Client: Which surface of the target does this minibinder cover?

Consultant: It lays two helices across a patch of strands, loops and helical segments on ribosome-recycling factor from the Parcubacteria group, where aromatic side chains sit among charged ones. All structures and outcomes here are computed, not measured.

Client: The target sequence is: MMQIIIEHKSEFDRAIEHLKTEFASVRSNRATPSLVEDIKIEAYGSEMRLKELASMTVPEARTIIVQPWDKTIIKDIERSLVKADLSVGIANDGTVIRLTFPPLTAETRQALLKVMNQKLEAARIQVRQIREKAREQIIKAEKEKTITEDDRFRAQKDLDELVKDYIDQIGVLGERKEEEILTV

The starting binder is: SRRIKRRIRRRLRKYIRRLTKRAKKLLAEVFKYQKEAWELYEAYEEAEEDGSPDAPDLLRELAAVKAKQKKPAAKAIRPLRLAQRAKKRLKKLQ

This is the structural model for those sequences.
């Protein structure tokens, strides 16, 4: 793979990571640890994130079980979760905290699908822009005779194959998010 | 004396930083395994929905990864508790 293409790989990777970050902010009907894992908890006289203090499991579509590693801080965790104002049911049995998320309405699901599709298309546009930037550098390299015409043709083919792989990855992420929004 | 208290506060702050650093390193390892466990859980659920024969193996891998996080999580508790006690002592000196 030509060095020009390798130098742009990080930009492609960042586009995928950006989409993943954007999708983490899109609420779905299925609860995931990402909804709560970064909530700040006051424990041990410091501010920590929930994911540092507890394991989390999802036994049902709208339920997260939070099990603290150290049972002595379970009330600190509960207090911080209540303070975060999550609009969820919070139940503490002394050993675990159960978070119950309300179901999404059909109207809310459709709105979330529109937002999801907007983010998908933005990611595809970003990938295509990186492709065009790399194409310009490949063409410039041939024009400056740093590479041959045969090298340019191979580089453009390799770039198109790489771009197709990233577009397919975006498609997979979109299908997974759509399922999360429509299922349950 | 004022000089003695200042020296004690400086040593407590250094002690707290050491304990916090050790705990954070251990918890970063826990979080790494928690991310792996979540990825395996998602793969397991997909395999169950599809009726894939891979589902039992994915469940076994999930259990193994969850087990890996237990030791570093347990090791982080004592430094966190000690840091909390030291912070309370530091507050009393101010």
């Amino acid at each position: 793979m030509m060095q020009i293409i390798i130098e742009h790989k990080s930009e492609f990777d960042r586009a995928i990571e950006h989409l993943k970050t954007e999708f983490a902010s899109v609420r779905s009907n299925r609860a995931t640890p990402s909804l709560v894992e970064d909530i700040k908890i006051e424990a041990y006289g410091s501010e920590m994130r929930l994911k540092e203090l507890a394991s989390m499991t999802v036994p049902e579509a709208r339920t997260i079980i939070v099990q603290p590693w150290d049972k002595t801080i379970i009330k600190d965790i509960e207090r911080s979760l209540v303070k975060a104002d999550l609009s969820v049911g919070i139940a503490n049995d002394g050993t675990v905290i159960r978070l119950t998320f309300p179901p999404l309405t059909a109207e809310t699901r459709q709105a979330l699908l529109k937002v999801m599709n907007q983010k998908l298309e933005a990611a595809r546009i970003q990938v295509r822009q990186i492709r065009e930037k790399a194409r310009e550098q490949i063409i410039k390299a041939e024009k400056e005779k740093t590479i041959t015409e045969d090298d340019r043709f191979r580089a453009q083919k390799d770039l198109d194959e790489l771009v197709k792989d990233y577009i397919d990855q975006i498609g997979v992420l979109g299908e997974r998010k759509e399922e999360e929004i429509l299922t349950v | 004396s004022r000089r003695i208290k200042r020296r004690i506060r400086r040593r407590l702050r250094k002690y707290i930083r050491r304990l916090t650093k050790r705990a954070k390193k251990l918890l970063a390892e826990v979080f790494k395994y928690q991310k792996e466990a979540w990825e395996l859980y998602e793969a397991y659920e997909e395999a169950e929905e599809d009726g894939s024969p891979d589902a039992p193996d994915l469940l076994r891998e999930l259990a193994a990864v969850k087990a890996k996080q237990k030791k570093p999580a347990a090791k982080a508790i004592r430094p966190l508790r000690l840091a909390q006690r030291a912070k309370k002592r530091l507050k009393k000196l101010q």

Where do they touch?

Consultant: On binder helix 1, L27, V30 and F31 meet target E52, W69 and K51, respectively. Binder W38 rests on target T32, P33 and V58, and binder E45 pairs with target R30. On helix 2, Q69 and A73 touch target W69, while I77, L80, R81, Q84 and K87 cover target D70, Y44, G45 and M48. Each trial is compared with the parent sequence, the best design so far.

Client: What does K87R do, on helix 2?

Consultant: It is computed to be favorable, and R87 enters the parent sequence. Lysine hydrogen-bonds to the backbone of target G45; arginine still touches G45 but bonds to the backbone of Y44. Its broader, charged end may reach this loop more comfortably.

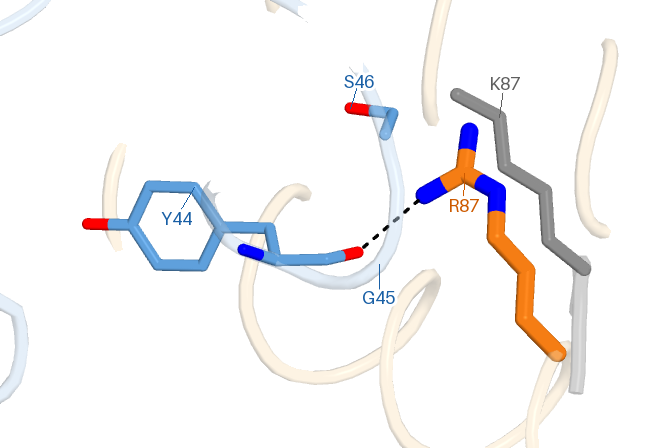
K87R beside target Y44, G45 and S46, with the old side chain gray, the new one orange and target residues blue. Throughout, dashed lines are the polar contacts of just the one model drawn; the text goes by what most predictions agree on, which may be fewer bonds.

Client: And V30I with L80A?

Consultant: The pair is computed to be strongly unfavorable, with no reliable placement of the binder. V30 touches target W69, and L80 lies against target Y44 and M48. Isoleucine might crowd the first site or alanine leave the second underfilled, but their effects cannot be separated.

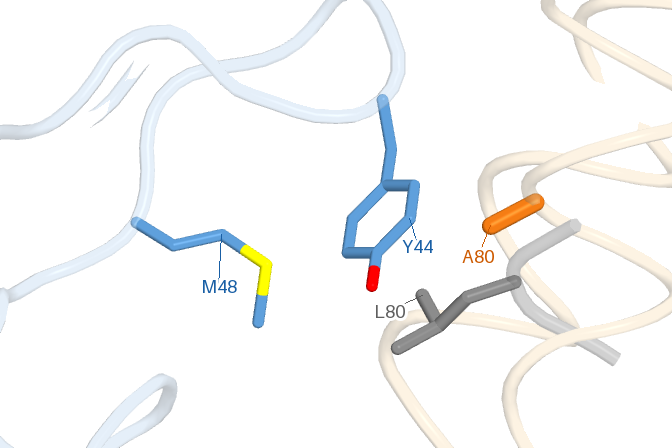
L80A with target Y44 and M48.

Client: How about R81F, on helix 2?

Consultant: This mutation is computed to be highly unfavorable. Arginine lies against target Y44 and forms a salt bridge with D70. Phenylalanine instead meets target N29 and L112, with the binder in a different pose, suggesting that the charge pair helps position the helix.

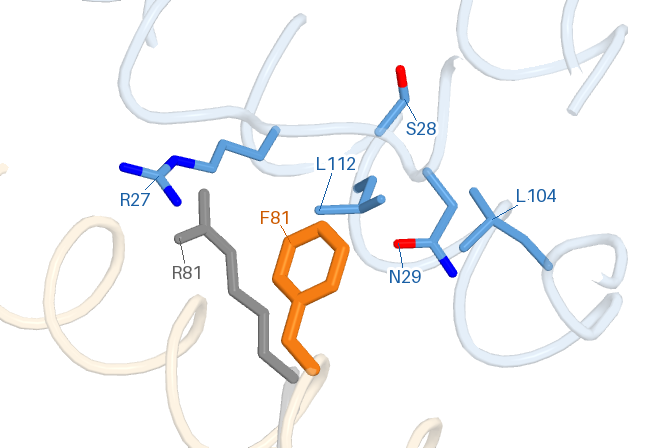
R81F near target N29 and L112, with the old binder laid onto the new pose.

Client: What happens with L80M and R87Y?

Consultant: Together they are computed to be very unfavorable, and the pose becomes uncertain. Methionine is more flexible than the leucine facing target Y44 and M48, while tyrosine may not reproduce arginine's backbone hydrogen bond. Either could be responsible.

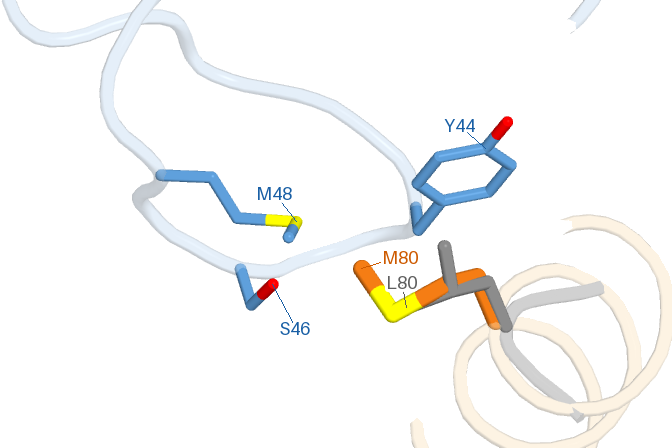
L80M near target Y44, S46 and M48, with the variant laid onto the earlier pose.

Client: And E45R with L80I?

Consultant: The computed effect is strongly unfavorable, with no dependable complex to inspect. E45R replaces the acidic partner of target R30 with a like charge. L80I moves a branch closer to the helix backbone, possibly spoiling the fit against target Y44 and M48. This trial isolates neither.

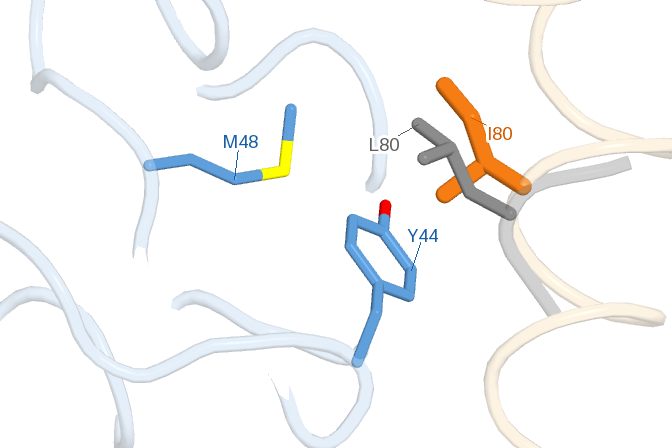
L80I beside target Y44 and M48, with the variant superposed on the earlier pose.

Client: What about I77F, on helix 2?

Consultant: It is computed to be highly unfavorable. Isoleucine sits against target D70, whereas the phenylalanine variant cannot be placed with confidence. The ring may be too bulky for that space.

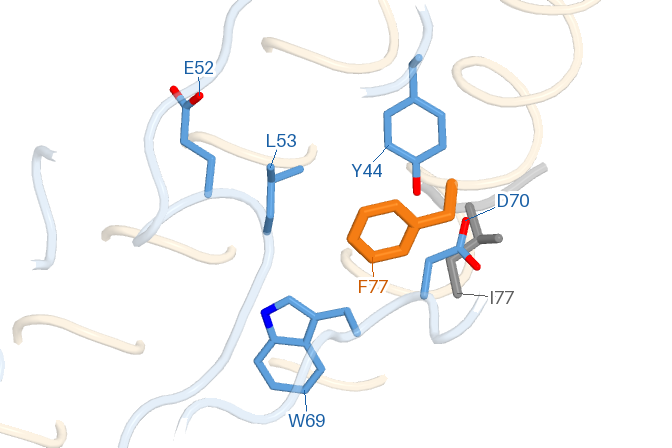
I77F among target Y44, E52, L53, W69 and D70.

Client: How does R87Q fare?

Consultant: Glutamine here is computed to be very unfavorable and leaves the pose unresolved. It can donate hydrogen bonds, but is shorter than lysine or arginine and uncharged. Reach, positive charge or both may matter at the target's Y44 and G45 loop.

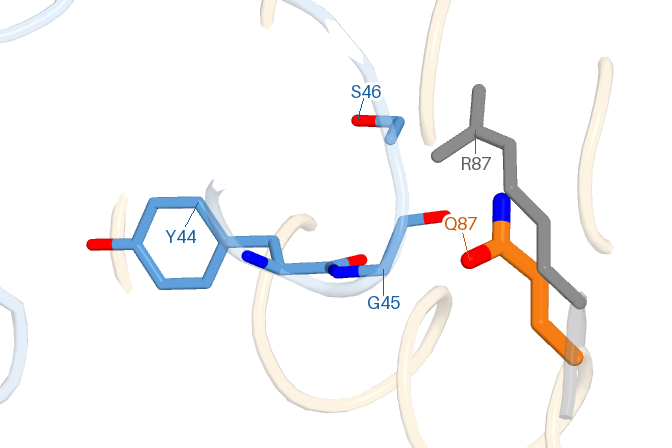
R87Q with target Y44, G45 and S46.

Client: And L80E?

Consultant: That is computed to be strongly unfavorable, and no trustworthy pose emerges. Leucine offers target Y44 and M48 a nonpolar surface. A carboxylate there would probably have to shed water without gaining a compensating charge partner.

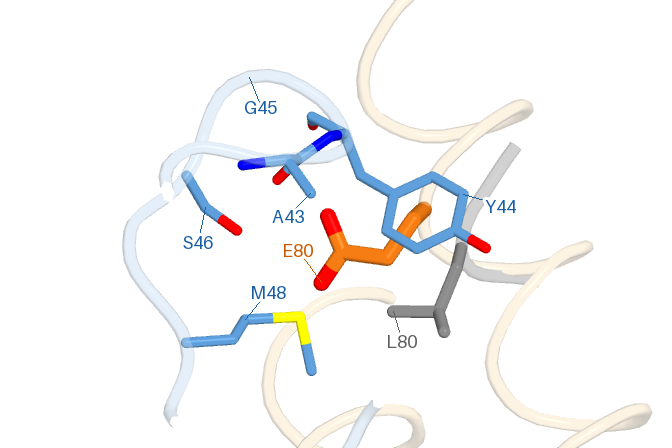
L80E near target Y44 and M48, with the variant laid onto the earlier pose.

Client: What do E45R and Q69F do together?

Consultant: They are computed to be unfavorable. Binder R45 touches target R30, but neighboring positive charges replace the salt bridge. Binder F69 contacts target W69 as glutamine does, and binder Q34 gains contact with that ring. Repulsion is a plausible cost, although Q69F may contribute.

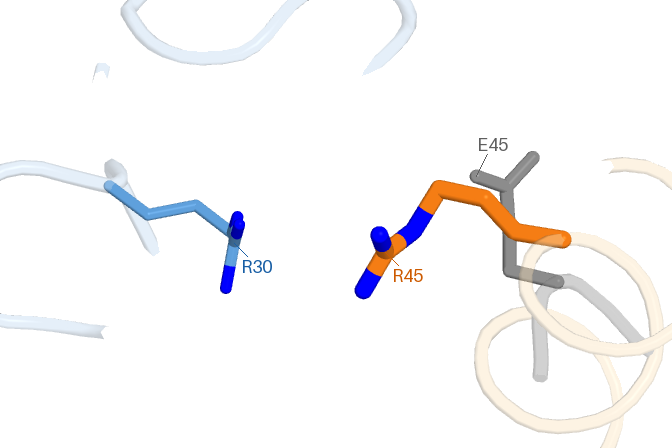
E45R beside target R30, with the old binder laid onto the new pose.

Client: What about R81H?

Consultant: The result is computed to be highly unfavorable, with the binder's position unclear. Histidine is shorter and mostly neutral, so it probably cannot maintain the salt bridge to target D70. As with phenylalanine, a ring seems a poor substitute for arginine here.

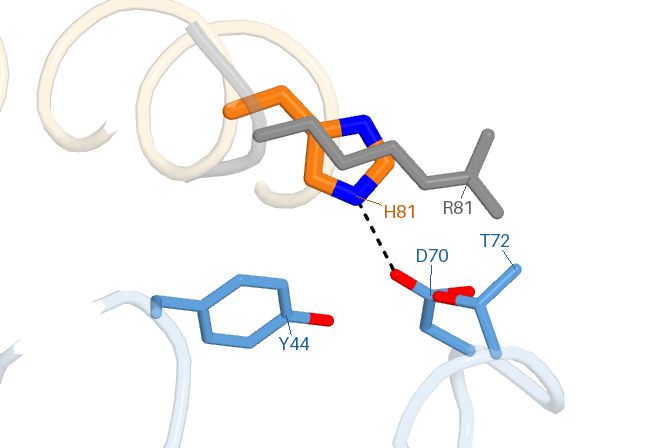
R81H with target Y44, D70 and T72.

Client: And K24R with F31H, both on helix 1?

Consultant: This pair is computed to be favorable, and both join R87 in the parent sequence. K24 has no steady target contact, whereas R24 forms a salt bridge with target E52. H31 keeps phenylalanine's contact with target K51 using a smaller, more polar ring. Both seem suited to this charged patch, but neither can take the credit alone.

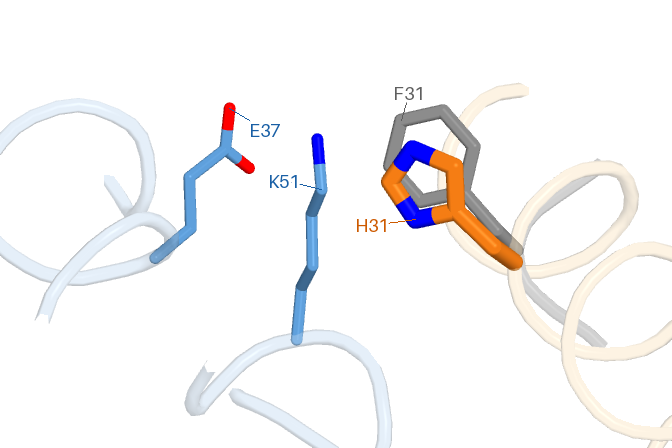
F31H beside target E37 and K51.

Client: How about I77N with Q84E?

Consultant: The combination is computed to be very unfavorable and gives no reliable pose. Asparagine removes nonpolar bulk next to target D70, while glutamate puts a charge where neutral Q84 touches target Y44. Either might unsettle helix 2.

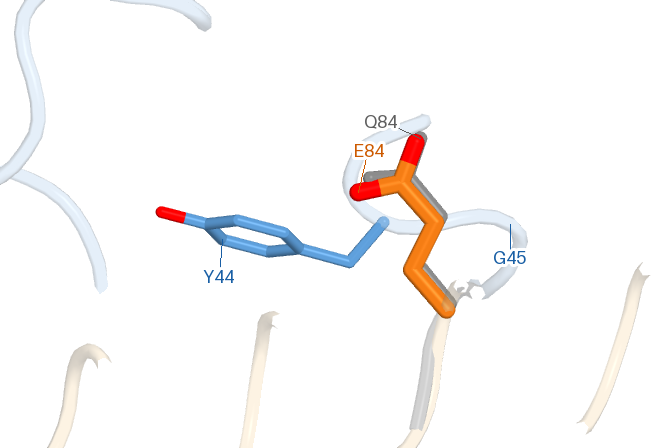
Q84E near target Y44 and G45, with the variant superposed on the earlier pose.

Client: And L27A with I77E?

Consultant: These are computed to be strongly unfavorable, leaving the arrangement uncertain. Alanine shortens the side chain touching target E52. Glutamate replaces the isoleucine against target D70, where two acids could repel, though this trial alone cannot assign the loss.

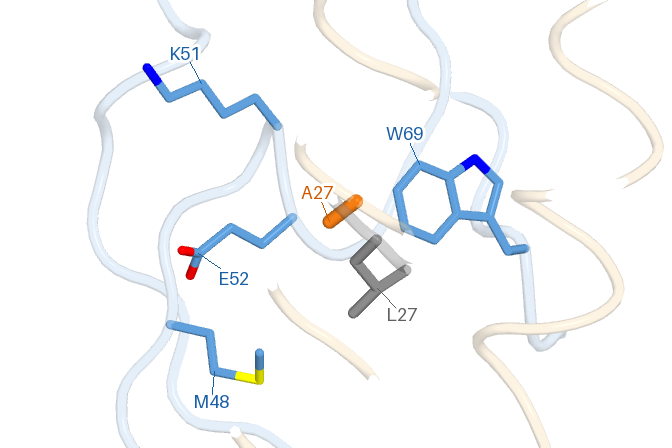
L27A with target M48, K51, E52 and W69.

Client: What does W38H do, on helix 1?

Consultant: It is computed to be unfavorable. Tryptophan spans target T32, P33 and V58, but histidine holds no consistent contact, probably because it is too small. Elsewhere, binder Q34 gains a hydrogen bond to the backbone of target K51, and binder D50 loses a salt bridge with target R176.

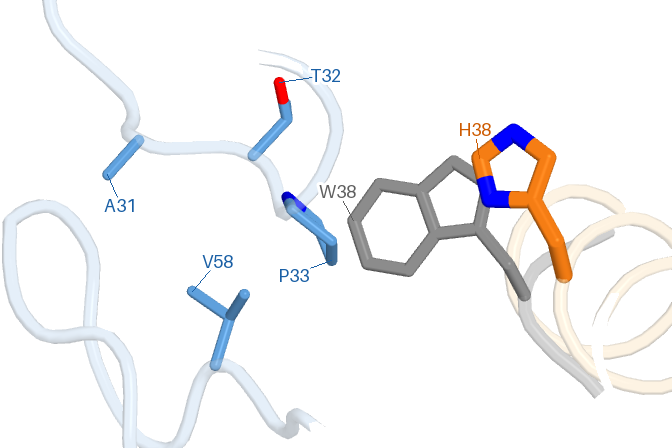
W38H beside target A31, T32, P33 and V58.

Client: What about L80F?

Consultant: Phenylalanine is computed to be highly unfavorable, with no well-defined pose. Being nonpolar is apparently not enough: the site at target Y44 and M48 seems to need leucine's size and shape.

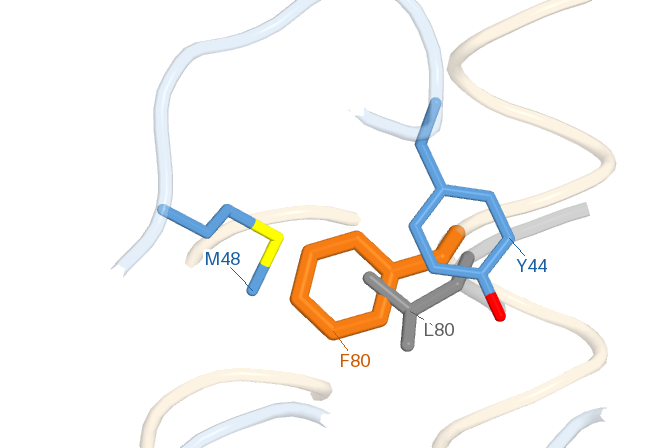
L80F with target Y44 and M48.

Client: And H31R with A73F?

Consultant: Their joint effect is computed to be very unfavorable, and the new contacts cannot be trusted. Arginine would bring positive charge toward target K51, and phenylalanine would add bulk where alanine already meets target W69. Repulsion and crowding are both possible.

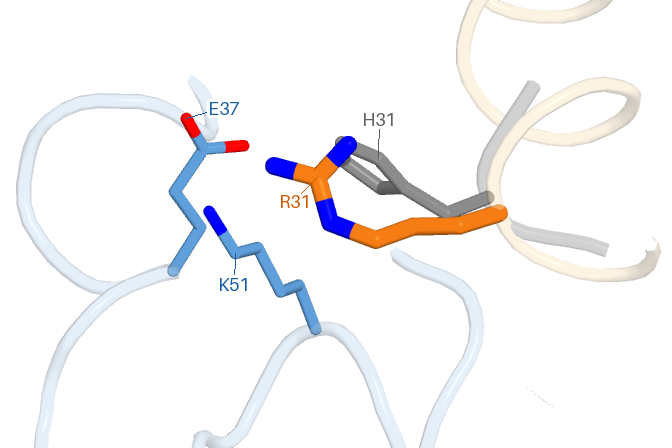
H31R beside target E37 and K51.

Client: What does L27A do by itself?

Consultant: Alone it is computed to be favorable, and it joins the parent sequence. Alanine retains contact with target E52 and adds W69. Binder Q34 now touches target M56 and hydrogen-bonds to its backbone. Binder Q69 trades contact with target W69 for a hydrogen bond to S55, while binder D50 loses its bridge to target R176. The smaller side chain may let the helices settle closer. This also points to I77E as the likely problem in the earlier pair.

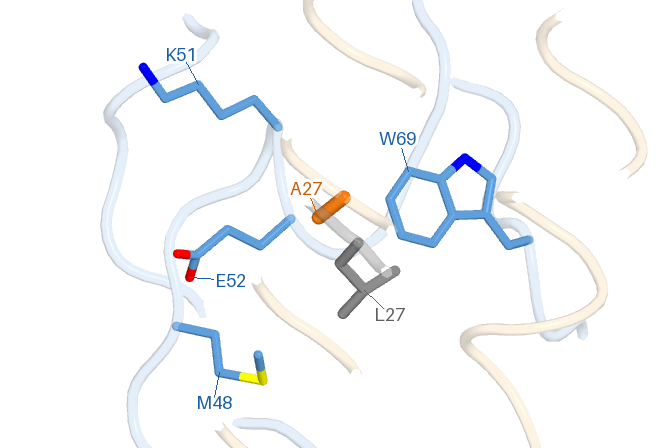
L27A among target M48, K51, E52 and W69.

Client: Which design is best overall?

Consultant: The one carrying K24R, L27A, F31H and K87R, which is computed to be far more favorable than the start. Its interface is confidently predicted and includes a hydrogen bond from binder H31 to target E37 and a salt bridge from binder E46 to target R176.

Its sequence is: SRRIKRRIRRRLRKYIRRLTKRARKLAAEVHKYQKEAWELYEAYEEAEEDGSPDAPDLLRELAAVKAKQKKPAAKAIRPLRLAQRARKRLKKLQ

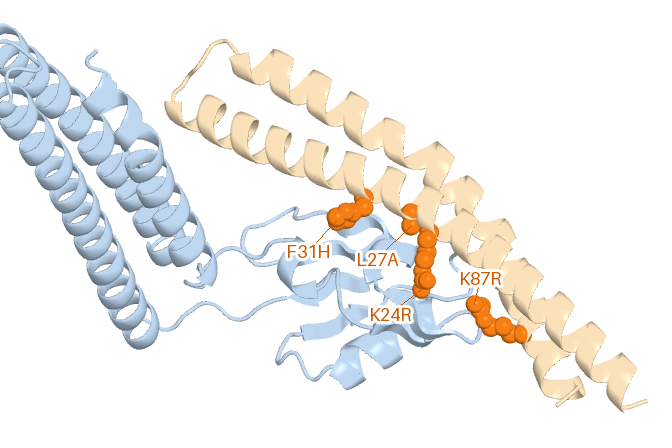
The whole final complex, with the target pale blue, the binder pale orange and side chains that differ from the start as orange spheres.

Client: So what does this target want from a binder?

Consultant: On helix 2, the predictions favor isoleucine at 77 against target W69 and D70, leucine at 80 against Y44 and M48, arginine at 81 to pair with D70, and arginine at 87 to reach the Y44 backbone. On helix 1, they favor a small alanine at 27 and a broad tryptophan at 38. Arginine at 24 and histidine at 31 are supported as a pair, facing target E52, E37 and K51.

They disfavor rings at binder positions 77, 80 and 81, an acid at 80, glutamine at 87 and histidine at 38. Less directly, the paired mutations suggest keeping an acid at 45 opposite target R30, keeping 73 small beside target W69, and avoiding negative charge at 77 next to target D70.